# Editing a minibinder against a Methanosarcinales hydrocarbon binding protein

The target is a hydrocarbon binding protein from Methanosarcinales that contains a V4R domain.

Target sequence: MSDTEQMQIESLKDELKDCKALNKALTILAGEVSSIMDEMAKPNEAADFFTKMGESSGKRIGEAARKQFGRIENVEEALDTFIYHTNMWYGYDIEIDRVEDDTIRINVFKCFIRDILRDRGLTTSSPLCRITCGYLEGALEALTGKDVDVKLVFGDVNGICRKTITVK

Starting binder sequence: MEEIEKKMTPEQLRFYRIAKIIQGRMGIFEARYKKALEGEGIELTEEEIEKAIKEADKEVDEFAEEMVEKMKNR

Co-folded model of the target and the binder:
Amino acid sequence: MSDTEQMQIESLKDELKDCKALNKALTILAGEVSSIMDEMAKPNEAADFFTKMGESSGKRIGEAARKQFGRIENVEEALDTFIYHTNMWYGYDIEIDRVEDDTIRINVFKCFIRDILRDRGLTTSSPLCRITCGYLEGALEALTGKDVDVKLVFGDVNGICRKTITVK
Amino acid sequence: MEEIEKKMTPEQLRFYRIAKIIQGRMGIFEARYKKALEGEGIELTEEEIEKAIKEADKEVDEFAEEMVEKMKNR
């Protein structure tokens, strides 16, 4: 590894450290802001905003995967492919718990958004949790061509979250 | 960017800044994922990271404009 490459790695590590420190400080302040925003915006409107933000990102990922692999019409297979990469590269830890006809149940053992909520003293009731649901919906819909609905069944910021993925 | 911030309440501005952090992290993951799909590994150059963050910031601004407009209409 060259000295130039080592300097780039250290710069990226510093950037990540700065982002984590800034994120922690903003998490404390945003706990207050998120509570205020929940009061000012109706829950459906805030949830819609975060869902759309997640869906936009997820759609781009699903479209990239579809271009590379073709359409994967089976939602469970599409989900397996997606989970493999998110667990490997992004710090999620998602496992499929149960598969029934049109419904897949997943456990989410690790989620950076849940970490942000925990640090703010918030719960998984926060509209911020809709970002992950939207992300999964966007990616799976783009990859499979099917309508998909993702819902939080329960969540514990100090434990796990469980979600269902329903094919329509 | 700064013109969007002028339209925000103090509360919306805090939310906007948090959304940028979250979306920036999502953008970096997206860049890694696309690179891996092309068989080029998952390590991003400084340029690729900067591009991903700039694209995520732009997207947040687009969604923030929609949010501000929606809250005015209540």
């Amino acid at each position: 590894m060259s000295d130039t490459e080592q300097m780039q790695i250290e710069s990226l590590k510093d950037e990540l450290k700065d982002c984590k420190a800034l994120n922690k400080a903003l998490t404390i302040l945003a706990g207050e802001v998120s509570s205020i925003m929940d009061e000012m915006a109706k829950p459906n409107e805030a949830a819609d905003f975060f869902t759309k933000m997640g869906e936009s990102s997820g759609k781009r990922i699903g479209e990239a995967a579809r271009k590379q692999f073709g359409r994967i019409e089976n939602v469970e297979e599409a989900l397996d492919t997606f989970i493999y990469h998110t667990n490997m590269w992004y710090g999620y830890d998602i496992e499929i718990d149960r598969v029934e006809d049109d419904t897949i149940r997943i456990n989410v053992f690790k989620c950076f958004i849940r970490d942000i909520l925990r640090d703010r003293g918030l719960t998984t009731s926060s509209p911020l949790c809709r970002i992950t649901c939207g992300y999964l919906e966007g990616a799976l819909e783009a990859l499979t061509g099917k309508d998909v609905d993702v819902k939080l069944v329960f969540g514990d910021v100090n434990g796990i979250c469980r979600k269902t993925i329903t094919v329509k | 960017m700064e013109e969007i911030e002028k339209k925000m309440t103090p509360e919306q501005l805090r939310f906007y800044r948090i959304a940028k952090i979250i979306q920036g992290r999502m953008g970096i993951f997206e860049a890694r994922y696309k690179k891996a799909l092309e068989g080029e590994g998952i390590e991003l150059t400084e340029e690729e990271i900067e591009k991903a963050i700039k694209e995520a910031d732009k997207e947040v601004d687009e969604f923030a404009e929609e949010m501000v407009e929606k809250m005015k209409n209540r």

All structures and binding outcomes here are computer predictions, not measurements.

## Trial 1: Y33I+E59W

Predicted binding after Y33I+E59W, in binder helices 2 and 3, is worse than that of the starting design. The edits trade an aromatic ring for a branched side chain and an acid for a bulky ring. Neither design can be placed reliably on the target, so contacts offer no explanation. The starting design remains the current lead.

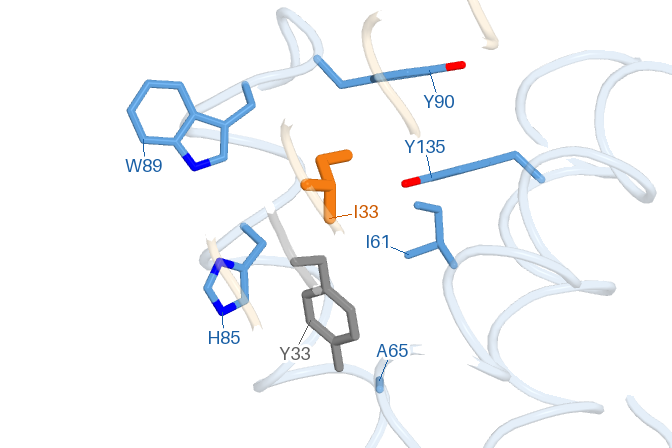
Y33I near target I61, H85 and W89, with the old side chain gray, the new one orange and target residues blue. Each close-up shows one of several predicted models, with close polar atoms joined by dashes; the text goes by what most predictions agree on, which may be fewer bonds.

## Trial 2: A36Y

A36Y, in helix 2, is expected to improve binding. The binder previously had no dependable placement; now its Y36 lies against target H85 and W89 and hydrogen-bonds to H85. Tyrosine offers a broad ring and a hydroxyl, which probably grip this aromatic patch as alanine's methyl group cannot. This variant becomes the current lead.

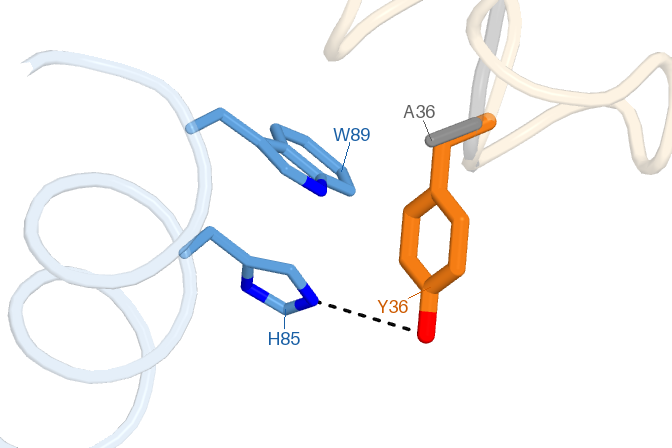
A36Y beside target H85 and W89.

## Trial 3: I42Q

The loop variant I42Q has lower predicted affinity than the current lead. Both side chains touch target W89, and the variant adds contacts from binder E11 to target I36 and binder R32 to target W89. A nonpolar side chain may simply suit the tryptophan better than a polar amide does. The binder keeps I42.

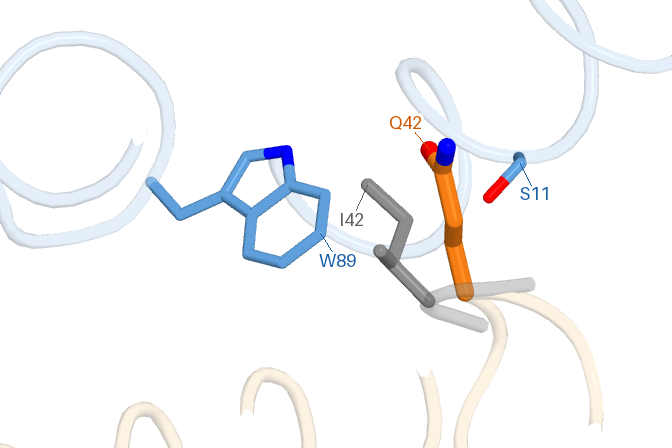
I42Q near target S11 and W89, with the old binder laid onto the new pose.

## Trial 4: R25Q

Modelled binding after R25Q, in helix 2, is far worse than that of the current lead. Binder R25 rests against target Y90 and F112 and has a backbone hydrogen bond to Y90, whereas the variant finds no convincing fit. Glutamine retains the backbone, so the loss plausibly reflects arginine's reach or its charge, which suits aromatic rings. R25 stays.

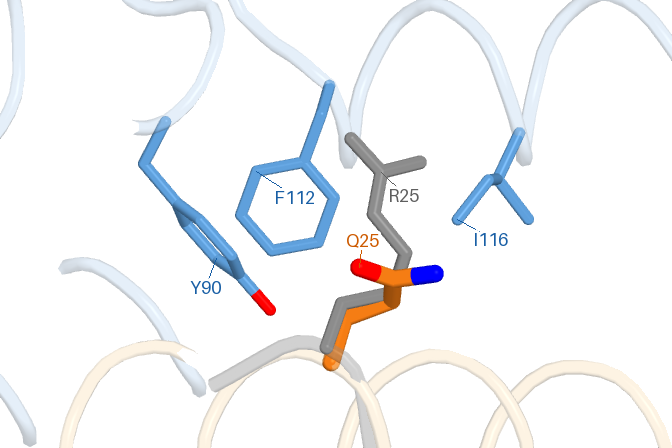
R25Q laid onto the earlier design's pose, near target Y90, F112 and I116.

## Trial 5: F15A+R74Y

F15A+R74Y is expected to weaken binding greatly. In the current lead, F15 in helix 2 meets target L122 and L128, while the binder's terminal R74 touches target K42 and forms a salt bridge with target E45. The variant's placement is uncertain. Removing either the hydrophobic ring or the positive charge could be responsible, and both edits are dropped.

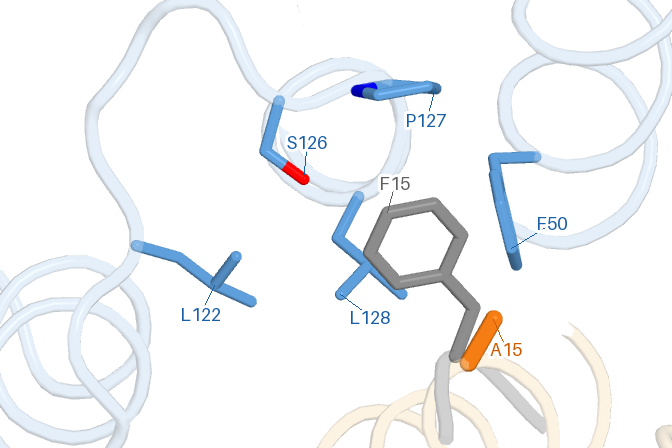
F15A laid onto the earlier design's pose, near target F50, L122 and L128.

## Trial 6: E30F+A64Y

Variant E30F+A64Y has far lower computed affinity than the current lead. Binder E30, in helix 2, sits against target R60 and I61 and pairs with the arginine's charge; binder A64, in helix 3, only grazes target F49. With both made aromatic, no reliable complex emerges. The missing salt bridge or crowding by the rings may be to blame. Neither edit is kept.

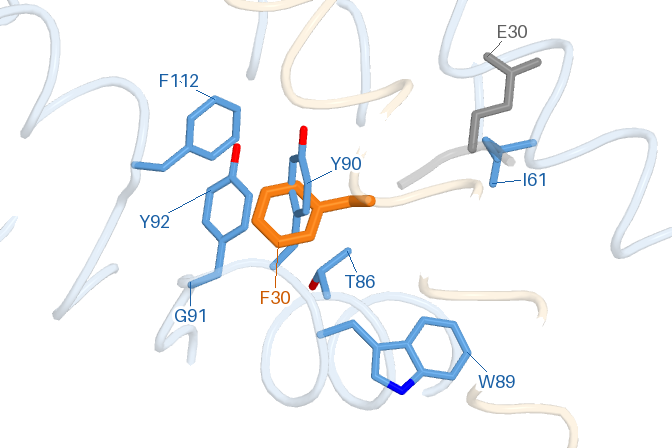
E30F laid onto the earlier design's pose, near target I61, W89 and Y90.

## Trial 7: I22M+M26L

After I22M+M26L, in helix 2, predicted binding is much worse than the current lead's. Binder I22 nestles among target F112, I113, I116, L128 and I131. Binder M26 meets target F112, I131 and Y135, with a backbone hydrogen bond to Y90. The variant has no trustworthy placement and is discarded. Both edits preserve hydrophobicity, which suggests that shape matters at one or both positions.

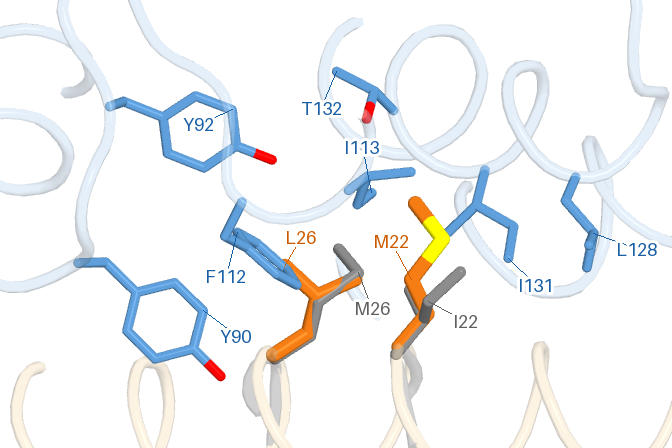
I22M+M26L laid onto the earlier design's pose, near target F112, I113, L128 and I131.

## Trial 8: F15D+F29Q+F63Q

F15D+F29Q+F63Q is expected to weaken binding. In helix 2, binder F15 touches target L122 and L128, and binder F29 touches target T86, W89 and Y90. In helix 3, binder F63 covers target F49, K52, M53 and S56. Making all three polar leaves the docking unresolved, perhaps through lost hydrophobic surface, though no single edit can be blamed. The current lead stands.

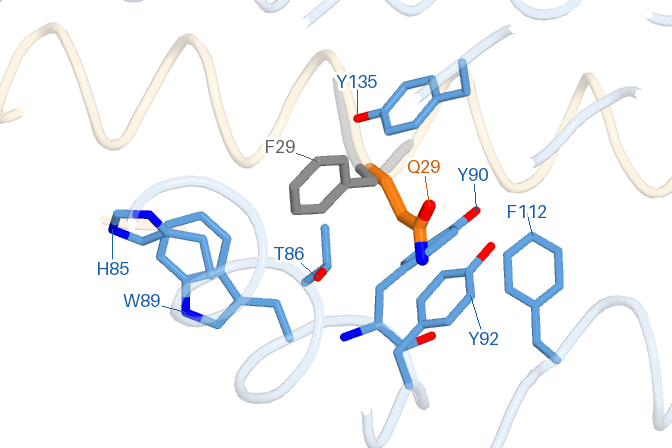
F29Q laid onto the earlier design's pose, near target T86, W89 and Y90.

## Trial 9: R14L+F15I

The helix 2 variant R14L+F15I has higher predicted affinity than the current lead. Before, binder R14 hydrogen-bonds to the backbone of target R120 and touches target L122, while binder F15 meets target L122 and L128. Afterwards the binder shifts: its L14 lies against target E32 and I36, and its I15 against target M40, A46, F49 and F50.

Binder I18, A19 and I22 gain target F50, F49 and M53 respectively, while I18 leaves target R120 and I22 leaves target I113 and L128. The aliphatic pair seems to favor a different hydrophobic surface, though the credit cannot be divided. Both edits enter the current lead.

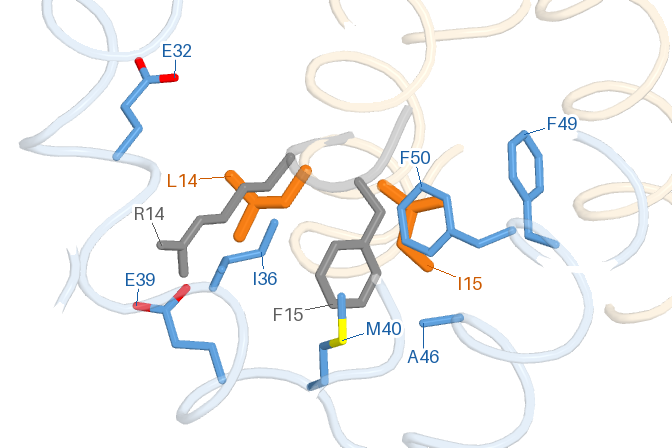
R14L+F15I near target I36, M40, F49 and F50, with the old binder laid onto the new pose.

## Trial 10: F29E

Computed binding after F29E, in helix 2, is better than that of the current lead. Binder F29 contacts target I61, H85, T86, W89 and Y90, of which glutamate retains only Y90. Binder I22 regains target I113, and binder R25 loses target L22 and Y90. These contacts do not readily explain the gain, a reminder that touching more residues need not mean fitting better. F29E is carried forward.

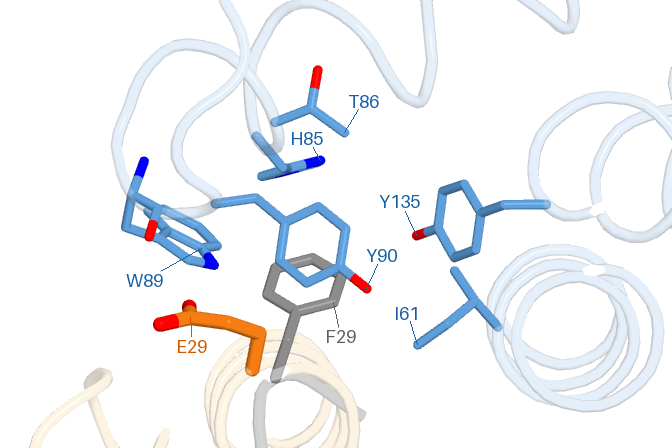
F29E among target I61, H85, T86, W89 and Y90.

## Trial 11: I15Q+A19G+E29W

I15Q+A19G+E29W, all in helix 2, is expected to weaken binding sharply. Binder I15 occupies the target patch around F49 and F50, binder A19 touches target F49, and binder E29 touches target Y90. The variant cannot be docked with confidence. A polar group in a hydrophobic patch, a helix-loosening glycine and a bulky tryptophan are all plausible causes. None is retained.

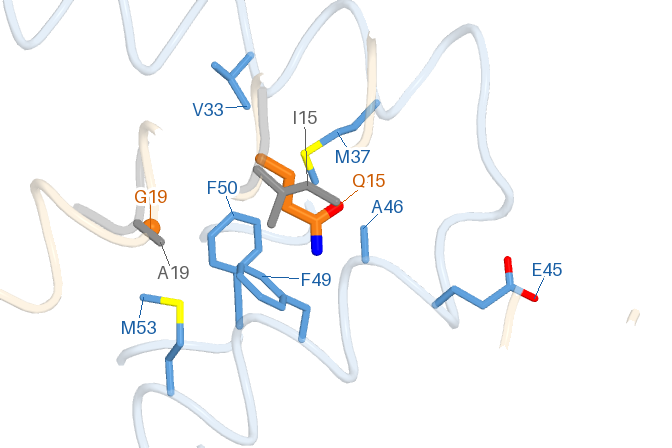
I15Q+A19G near target A46, F49, F50 and M53.

## Trial 12: Y36R+L37M+I42M

Variant Y36R+L37M+I42M has lower modelled affinity than the current lead. In helix 2, binder R36 touches target W89 as the tyrosine does, and binder M37 keeps leucine's contacts with target Q68 and F69 but loses target A64. In the loop, binder M42 lacks isoleucine's steady contact with target W89. These more flexible side chains may fit less snugly. The current lead is unchanged.

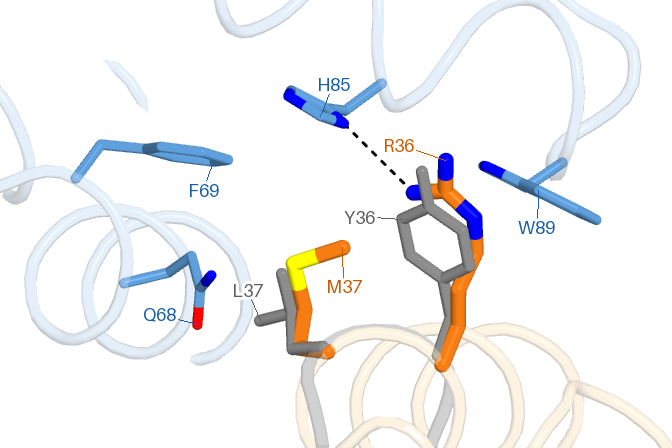
Y36R+L37M near target Q68, F69 and W89, with the old binder laid onto the new pose.

## Trial 13: I21F

Predicted binding after I21F, in helix 2, falls far below that of the current lead. Both side chains contact target L22 and A25, and the variant brings binder R74 near the similarly charged target K42. These small differences hardly explain so large a drop; the rigid ring may be too bulky for the site. The binder keeps I21.

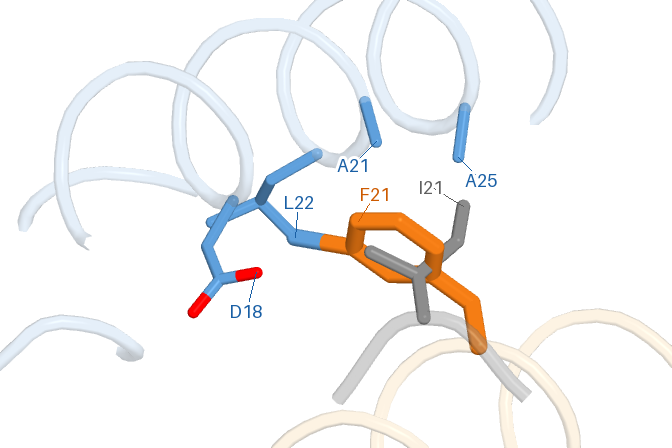
I21F beside target D18, A21, L22 and A25.

## Trial 14: Q23K+E66K

Q23K+E66K is expected to make binding much weaker. Binder Q23, in helix 2, touches target M53 and hydrogen-bonds to target S57. Lysine keeps both and adds hydrogen bonds to target S56 and the M53 backbone, but sits near the positive target R60. In helix 3, E66K loses a salt bridge with target K52 and finds no steady partner. Binder I22 also loses target I113. Unfavorable charge probably outweighs the added hydrogen bonds, and both edits are dropped.

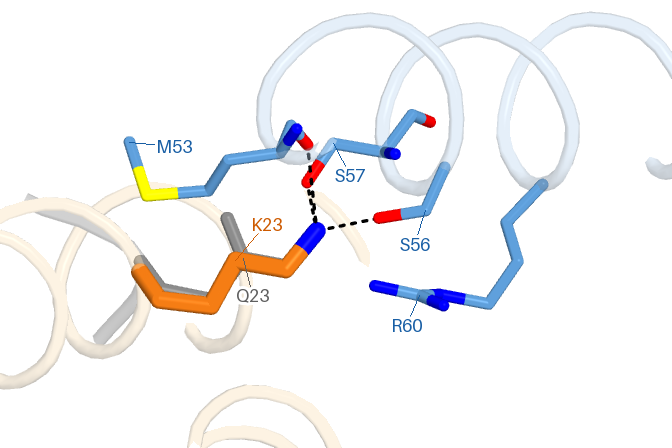
Q23K with target M53, S56, S57 and R60.

## Trial 15: R25Y+L37Y

The helix 2 variant R25Y+L37Y has lower predicted affinity than the current lead. Binder Y25 keeps arginine's contact with target F112 and adds target N23 and L26. Binder Y37 keeps target Q68 and F69 but exchanges target A64 for H85, with a hydrogen bond. Elsewhere, binder I18 and Y33 gain target V33 and A64 respectively, and binder I21 loses target A25. These mostly added contacts do not account for the decline. Neither edit is adopted.

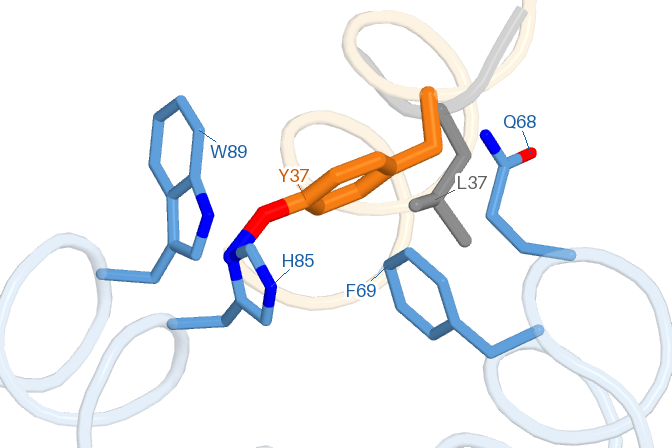
L37Y near target Q68, F69 and H85, with the old binder laid onto the new pose.

## Trial 16: I22V+L37Y+A64V

Modelled binding after I22V+L37Y+A64V is far worse than that of the current lead. In helix 2, binder I22 meets target M53, F112, I113 and I131, and binder L37 meets target A64, Q68 and F69. The binder's own A64, in helix 3, just brushes target F49. The variant has no clear binding mode and is set aside. Shortening position 22 may leave a gap, while the larger replacements may cause crowding.

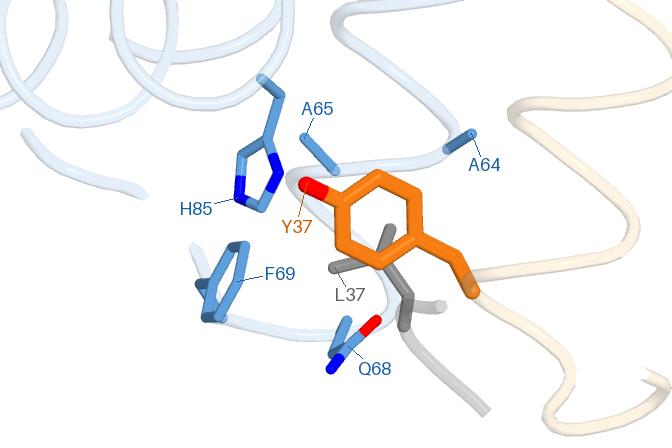
L37Y among target A64, A65, Q68, F69 and H85.

## Trial 17: K34R

K34R, in helix 2, is expected to weaken binding. Either side chain touches target A64 and holds a positive charge near target R60. Binder I18 gains target V33, binder I21 trades target A25 for L26, and binder I22 loses target I113. No cause is clear, although the larger charged group may be harder to accommodate beside target R60. The binder keeps K34.

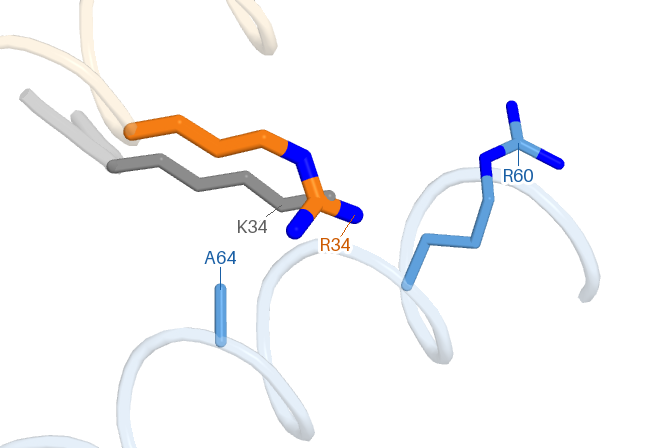
K34R beside target R60 and A64.

## Trial 18: Y33F+F63L+K70E

Variant Y33F+F63L+K70E has higher computed affinity than the current lead. In helix 2, removing the hydroxyl at binder position 33 preserves contact with target I61 and H85 and exchanges target A65 and W89 for T86. In helix 3, binder L63 keeps target F49, K52 and M53 but loses S56. Binder I18 gains target V33, and binder I21 trades target A25 for L26.

K70E replaces a like charge near target K52 with a salt bridge, while binder E66 gives up its own bridge to that lysine. Relief of repulsion is a plausible explanation, but no variant isolates it. All three edits are kept.

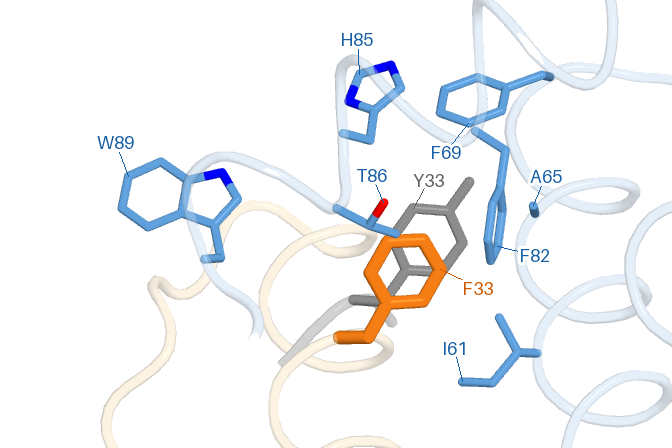
Y33F among target I61, A65, H85, T86 and W89.

## The final design

The best design carries R14L+F15I+F29E+Y33F+A36Y+F63L+K70E. Its predicted binding is far better than that of the starting design, and its interface is modelled with confidence.

Final binder sequence: MEEIEKKMTPEQLLIYRIAKIIQGRMGIEEARFKKYLEGEGIELTEEEIEKAIKEADKEVDELAEEMVEEMKNR

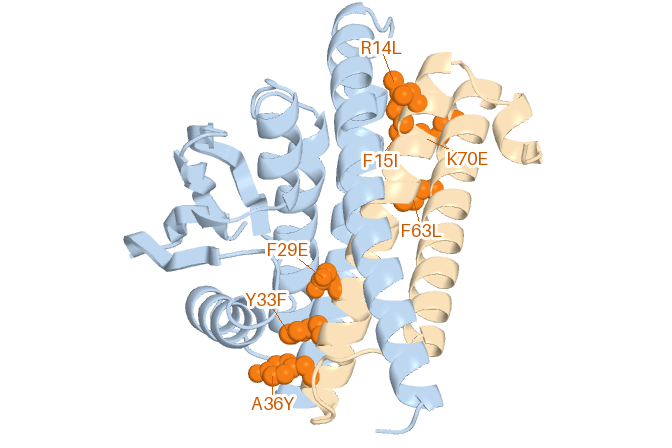
The whole final complex, with the target pale blue, the binder pale orange and side chains that differ from the start as orange spheres.

## What this target wants from a binder

The predictions favor a long hydrophobic face on binder helix 2. Aliphatic L14, I15 and I18, with the small A19, cover the target surface around V33, I36, F49 and F50. Binder I21 meets target L26 and L29, and binder I22 and M26 engage target F112 and I131. Further along, aromatic rings at binder positions 33 and 36, with L37 and loop residue I42, suit the target region around I61, F69, H85 and W89. Helix 3 adds nonpolar L63 and M67 against target F49.

The favored polar residues are binder Q23, which hydrogen-bonds to target S57, binder R25 against target F112, and binder E29 against target Y90. Acids complement the target's basic residues: binder E30 and E59 pair with target R60, and binder E70 with target K52. Among the retained edits, only A36Y and F29E show their benefit in isolation.

On the evidence of single edits, the predictions disfavor phenylalanine at binder position 21, glutamine at 25 or 42, and arginine at 34. Combined edits suggest, less certainly, avoiding tiny or polar side chains at 15, reshaping 22, 26 or 37, and adding positive charge near target K52 and R60. Overall, they favor matching shape and charge over simply adding bulk or contacts.